User: A loop proline, the second of a closely spaced pair, marks a site on a bacterial stress-response A/B barrel domain-containing protein. What does a nanobody need to fit there?

Target: MFSHVVIFWTDPTNPKSADLLIEGAKKYLVPIPGVKMFHIGKMVGSHRPVVDQTYQVALNLVFENKQQQDDYQVHPLHVEFVEKVFKPNCKKVVVYDFA

Starting nanobody: EVQLLESGGGEVQPGGSLRLSCAASGFTVSDNFMSWYRQAPGKQREWVSTILPDGTTYYAESVKGRFTISRDNAKNTLYLQMSSLRAEDTAVYYCAAKVRGRSGYTYLQYWGQGTLVTVKP

Modelled complex:
Amino acid sequence: MFSHVVIFWTDPTNPKSADLLIEGAKKYLVPIPGVKMFHIGKMVGSHRPVVDQTYQVALNLVFENKQQQDDYQVHPLHVEFVEKVFKPNCKKVVVYDFA
Amino acid sequence: EVQLLESGGGEVQPGGSLRLSCAASGFTVSDNFMSWYRQAPGKQREWVSTILPDGTTYYAESVKGRFTISRDNAKNTLYLQMSSLRAEDTAVYYCAAKVRGRSGYTYLQYWGQGTLVTVKP
């Protein structure tokens, strides 16, 4: 099992950027082979200091193994997501991968 | 409960045709991502085709022009029309779905049990 967690800081000059990112991720990334679990959502506020609340959208993907994550990264639908959805709507991204 | 039941596999001569069916229950086929995969003896399972909720279709290069994915929303059924079959198309074919969870925030992968397609020499 391989987990791929992506934290997005969306474009603050476009108030629709978080929603556009979420809908585009569902459209382009969910159908990619190897994705066992897909969860995307907006940041949820917390009073706890350890909870990072500076981002807008988080994506959590689970793959059967690392090879399927590697194949996902080069898939044409992933390329479309990056060009049509990520680049227009996001300013920063951080990725956490673990198994 | 999500269930996927494939049918329509069998033996066929090279150049022949088959149509595979996948009856789905527990979710609506047209609202979710539906796919076909296949696994030949001794090989890894490989992706064949996907149809998106909006009807857009994608195909692996090895089957492009020969296979057609479709669905019948009234029957809640996915299809794979296979034509110009070759020996290398011999495999167990699996229906697969990425089904939206109740909260609307998740998608999970589900598999059918598979149906065997054999292309005889």
């Amino acid at each position: 099992m391989f987990s791929h967690v992506v934290i997005f800081w969306t474009d603050p000059t476009n108030p629709k950027s978080a929603d556009l990112l979420i809908e585009g991720a569902k459209k382009y990334l969910v159908p990619i082979p190897g994705v066992k679990m897909f969860h995307i959502g907006k940041m949820v506020g917390s009073h706890r200091p350890v909870v990072d609340q500076t981002y807008q959208v988080a994506l959590n993907l689970v793959f059967e193994n690392k090879q399927q994550q590697d194949d996902y990264q080069v898939h044409p639908l992933h390329v479309e997501f990056v060009e049509k959805v990520f680049k227009p709507n996001c300013k920063k991204v951080v990725v956490y991968d673990f198994a | 409960e999500v269930q996927l039941l494939e049918s329509g596999g069998g033996e066929v001569q090279p150049g022949g045709s088959l149509r595979l069916s996948c009856a789905a229950s527990g979710f609506t086929v047209s609202d979710n991502f539906m796919s076909w995969y296949r696994q030949a003896p001794g090989k890894q399972r490989e992706w064949v085709s996907t149809i998106l909720p909006d009807g857009t279709t994608y195909y692996a290069e090895s089957v492009k022009g020969r296979f057609t994915i479709s669905r019948d929303n009234a029957k809640n059924t996915l299809y794979l029309q296979m034509s110009s079959l070759r020996a290398e198309d011999t495999a167990v074919y699996y229906c697969a779905a990425k089904v939206r969870g109740r909260s609307g925030y998740t998608y999970l992968q589900y598999w059918g049990q598979g149906t065997l397609v054999t292309v005889k020499p």

Expert: Every structure and outcome here is computed by a model, and none is measured. Numbering runs sequentially along each chain, without an antibody scheme. Each variant mutates the working design, meaning the best nanobody so far.

User: What does Q109Y do?

Expert: Q109, in CDR3, rests against target K36 and shares a backbone hydrogen bond with it. Tyrosine is predicted to be damaging. The model finds no reliable placement for this variant, so the cause is unclear.

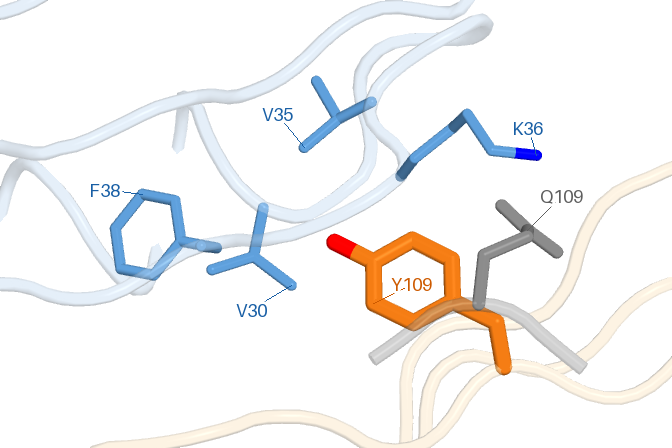
Q109Y near target V30, K36 and F38, with the old side chain gray, the new one orange and target residues blue. Only one of the repeated predictions is pictured each time, with dashes for its possible hydrogen bonds; the text follows the consensus of the predictions, so the two can differ.

User: And F33L?

Expert: F33, in CDR1, lies against target V30 and P31. The calculation disfavors leucine. No dependable complex emerges; perhaps this nonpolar patch needs a broader, flatter partner.

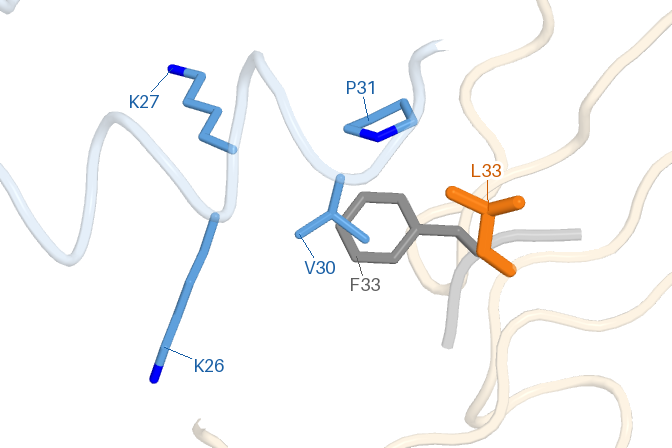
F33L beside target V30 and P31.

User: What about L108R?

Expert: L108, in CDR3, touches target M37. Arginine is predicted to be tolerated, without gain, so leucine stays. Arginine also reaches M37, probably through its hydrocarbon stem.

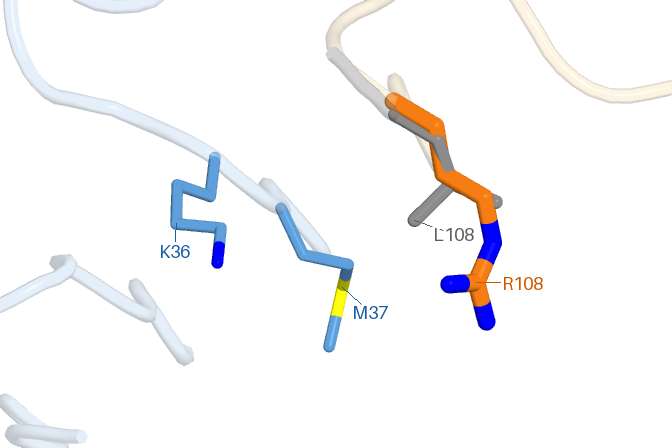
L108R with target K36 and M37.

User: How does G104E fare?

Expert: G104, in CDR3, only grazes target K26. The variant is less likely to bind, by the model. Its placement is uncertain, though the loop may need glycine's flexibility.

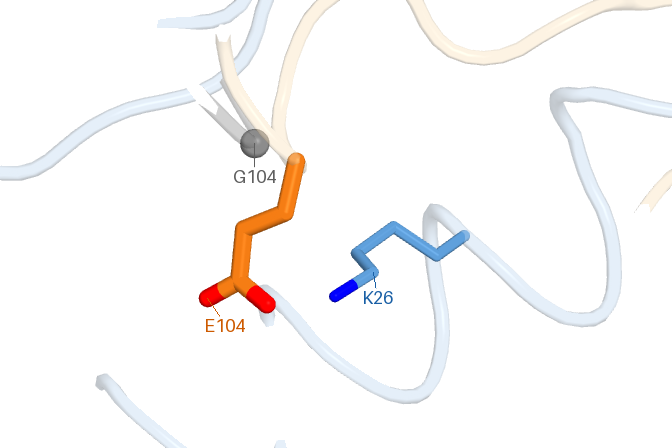
G104E near target K26.

User: What happens with Y58H+K98R?

Expert: Y58, in CDR2, contacts target L77. K98, in CDR3, hydrogen-bonds to the target backbone at V30 and I32 and touches V30 and V35. The pair is strongly favored by the calculation and becomes the working design.

H58 meets target Y28 as well as L77, while R98 adds a bond to the V35 backbone. The nanobody also shifts: its framework Y37 bonds to target H75, and W47 leaves target P33 for H75 and P76. Binder L52 loses target P31, and Y105 loses its backbone bond to target I40. Better seating against the helices may explain the gain, but this variant cannot credit either mutation alone.

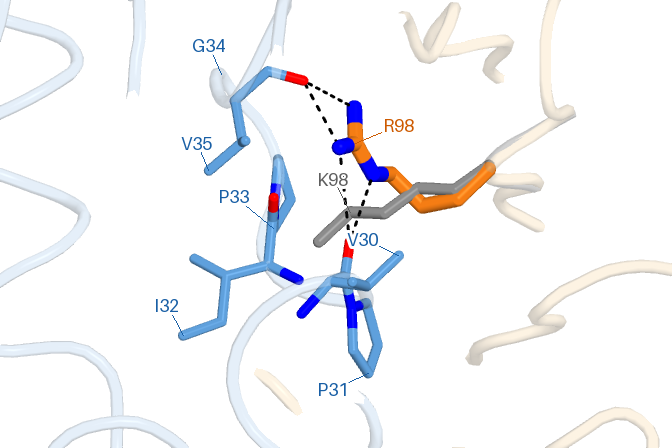
K98R beside target V30 through V35, with the old binder laid onto the new pose.

User: From there, T106Y?

Expert: T106, in CDR3, just brushes target K36 and M37. Tyrosine is predicted to be advantageous and is carried forward. It settles against K36, plausibly because a ring can cover lysine's long stem where threonine falls short.

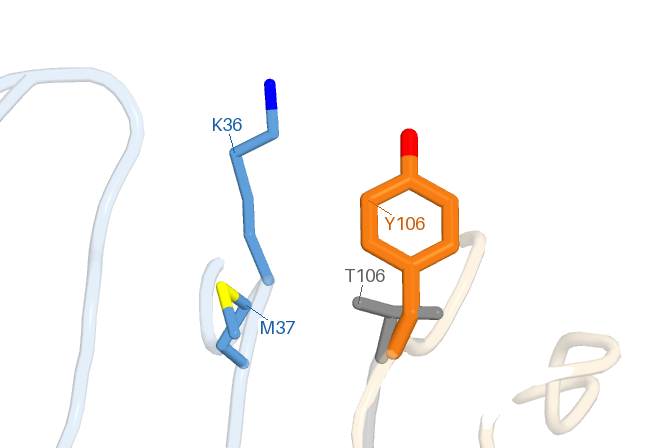
T106Y with target K36 and M37.

User: What does Y107Q change?

Expert: Y107, in CDR3, covers target V30 and F38, and its backbone pairs with that of K36. Glutamine is predicted to be harmful. It keeps V30 and the backbone bond but loses F38, suggesting that aromatic packing matters here.

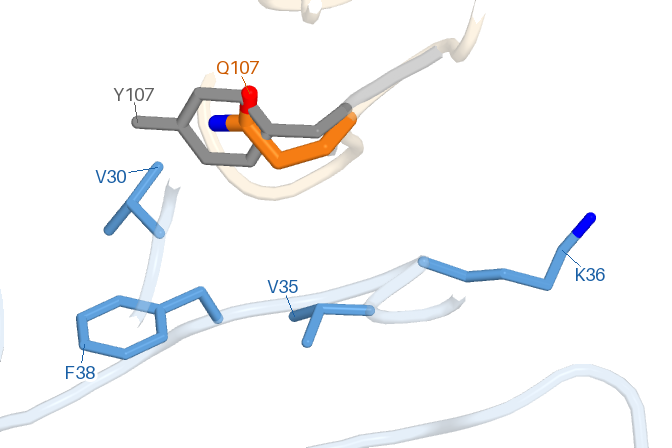
Y107Q near target V30, K36 and F38.

User: And R98P+Y105R?

Expert: R98 bonds to the target backbone at V30 and V35. Y105, also in CDR3, pairs with the backbone of target F38 and touches H39. By the model, this variant is far less likely to bind, and it has no trustworthy placement. Proline cannot donate hydrogen bonds, which makes it a suspect, but either mutation could be responsible.

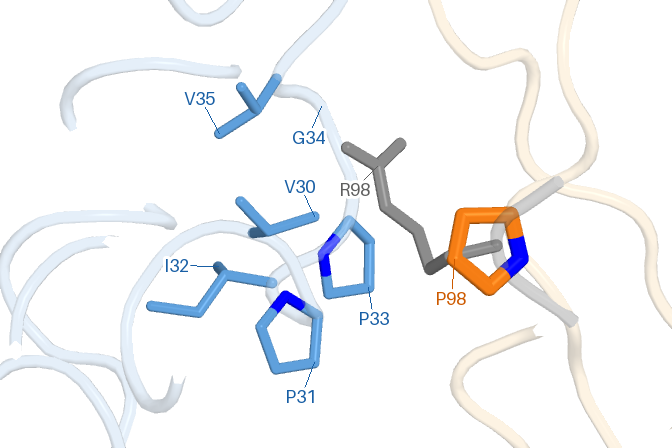
R98P beside target V30 through V35, with the variant laid onto the earlier design's pose.

User: How about Q109F?

Expert: In the shifted pose, Q109 sits against target P33. Phenylalanine is predicted to be very damaging. It still touches P33, and contacts elsewhere change only modestly, leaving so large an effect unexplained.

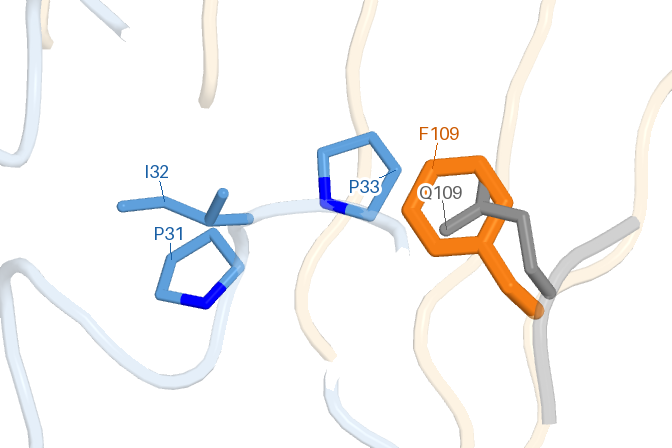
Q109F with target P31, I32 and P33.

User: What comes of Y107F?

Expert: Y107 lies over target V30 and F38. Removing its hydroxyl is predicted to be harmless but no improvement, so tyrosine remains. Phenylalanine preserves both contacts and the K36 backbone bond, implying that the ring does the work.

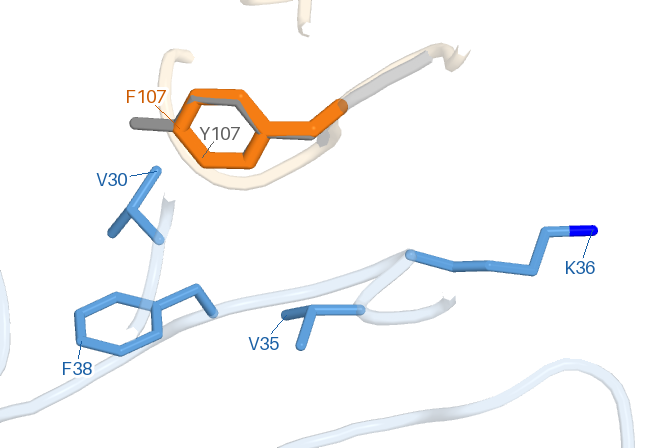
Y107F near target V30, K36 and F38.

User: And R98N?

Expert: Besides bonding to the target's V30 and V35 backbone, R98 leans on P31, I32 and V35. The calculation strongly disfavors asparagine. N98 touches V30 and keeps the V35 bond, but the nanobody moves. Despite new CDR3 contacts, binder Y37 loses its bond to target H75, and D54 its salt bridge to target K27. A short, neutral side chain may be unable to hold the loop from the same distance.

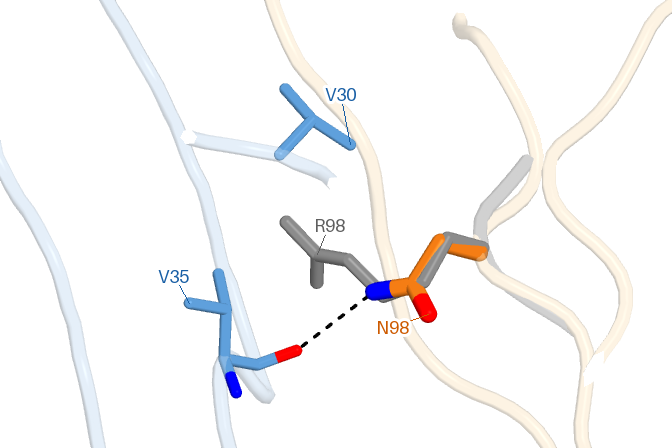
R98N with target V30 and V35, the old binder laid onto the new pose.

User: What about R98K+Y106P?

Expert: R98 holds the target loop at V30 and V35, while Y106 rests on target K36. Together the mutations are predicted to be harmful. K98 bonds to the V30, I32 and V35 backbone and P106 still touches K36, but binder Y105 loses its F38 backbone bond and H39 contact. Proline may distort this stretch, although the pair alone cannot establish that.

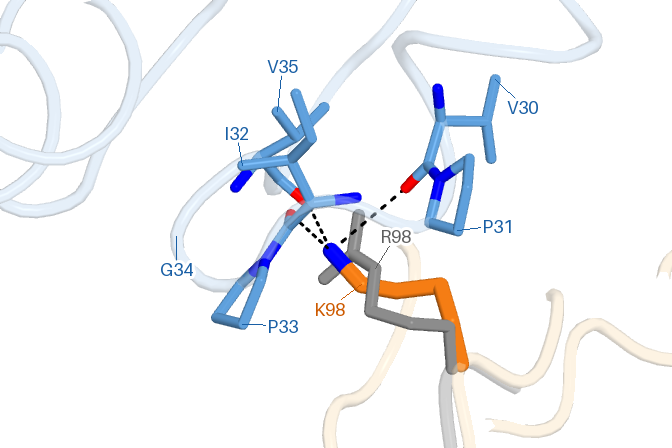
R98K beside target V30 through V35.

User: How does F33W+L52D turn out?

Expert: F33 covers target V30 and P31, and L52, in CDR2, touches target K27. This combination is disfavored by the calculation. W33 keeps the same partners, and D52 forms a salt bridge with K27. Tryptophan may be too bulky, or aspartate may be costly near the binder's acidic D54; the effects cannot be separated.

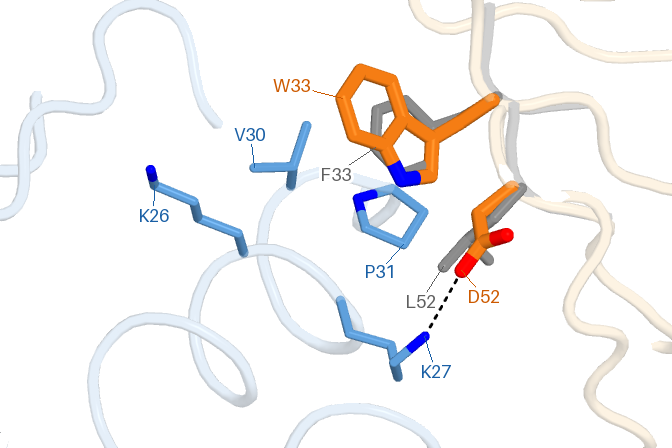
F33W+L52D with target K27, V30 and P31.

User: And R98K alone?

Expert: R98 bonds to the target backbone at V30 and V35. Lysine is predicted to be helpful and enters the working design. It bonds to the backbone at V30, I32, P33 and V35, so its compact charged tip probably fits the loop's carbonyl oxygens better. This also points to proline as the liability in R98K+Y106P.

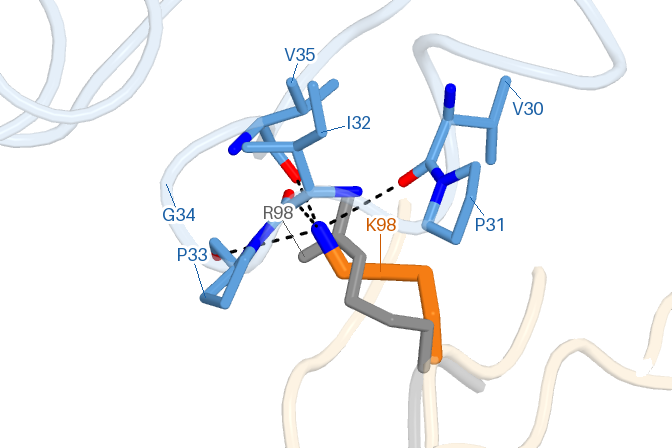
R98K with target V30, I32, P33 and V35.

User: What does Q109E do?

Expert: Q109 contacts target P33. Glutamate is predicted to be tolerated, leaving the working design unchanged. It keeps P33 and adds a hydrogen bond to the target's G34 backbone, perhaps offset by the cost of drawing a charge out of water.

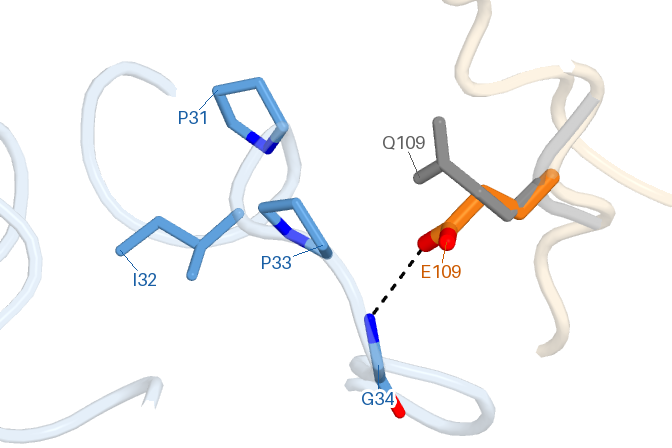
Q109E near target P33 and G34.

User: And Y107N?

Expert: Y107 spans target V30 and F38 while pairing with the K36 backbone. Asparagine makes the nanobody much less likely to bind, by the model. Only the backbone bond survives. As with glutamine, lost nonpolar packing is the likely cause, and here V30 goes too.

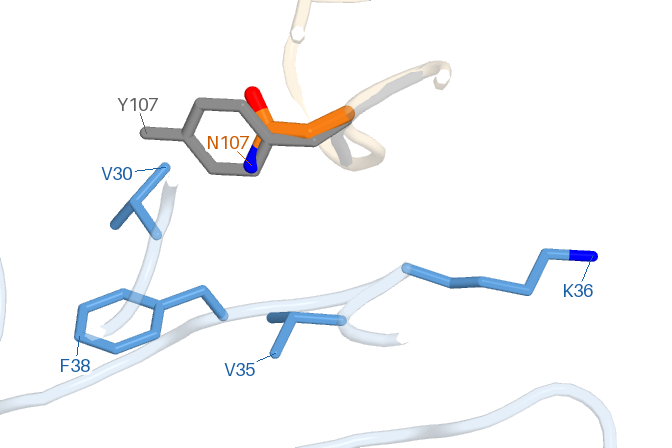
Y107N near target V30, K36 and F38.

User: Which design comes out best overall?

Expert: The one carrying Y58H+T106Y, with K98 restored, which the calculation favors greatly over the start. Since arginine proves dispensable, H58 probably contributes, though it is never tested alone.

Final nanobody: EVQLLESGGGEVQPGGSLRLSCAASGFTVSDNFMSWYRQAPGKQREWVSTILPDGTTHYAESVKGRFTISRDNAKNTLYLQMSSLRAEDTAVYYCAAKVRGRSGYYYLQYWGQGTLVTVKP

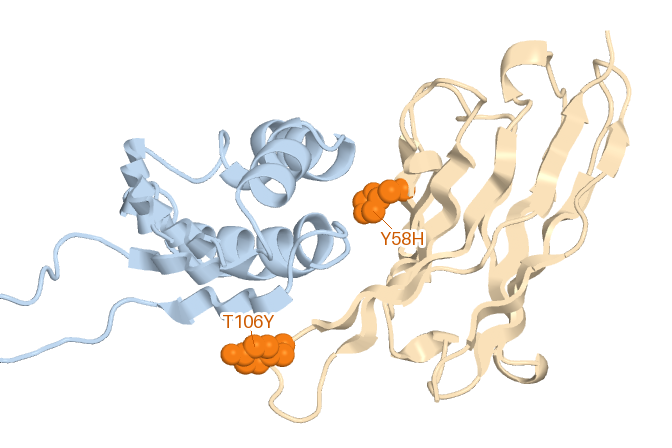
The final complex, with the target pale blue, the binder pale orange and the Y58H+T106Y side chains as orange spheres.

User: So what does this target want from a binder?

Expert: The predictions favor a long, positive side chain at binder position 98, preferably lysine in the final setting, bonding to the target backbone around P33. They favor tyrosine or phenylalanine at 107 over target V30 and F38, phenylalanine at 33 against V30 and P31, and tyrosine at 106 beside K36 and M37. The binder backbone at 105 and 107 pairs with the target strand. Toward the helices, binder H58 meets Y28 and L77, D54 pairs with K27, and framework Y37 and W47 engage H75.

Position 108 accepts leucine or arginine in the starting pose, and 109 suits glutamine or glutamate. The predictions argue against aromatics at 109, polar amides at 107, asparagine at 98, proline at 106, leucine at 33 and glutamate at 104. An added hydrogen bond or salt bridge does not guarantee better predicted binding.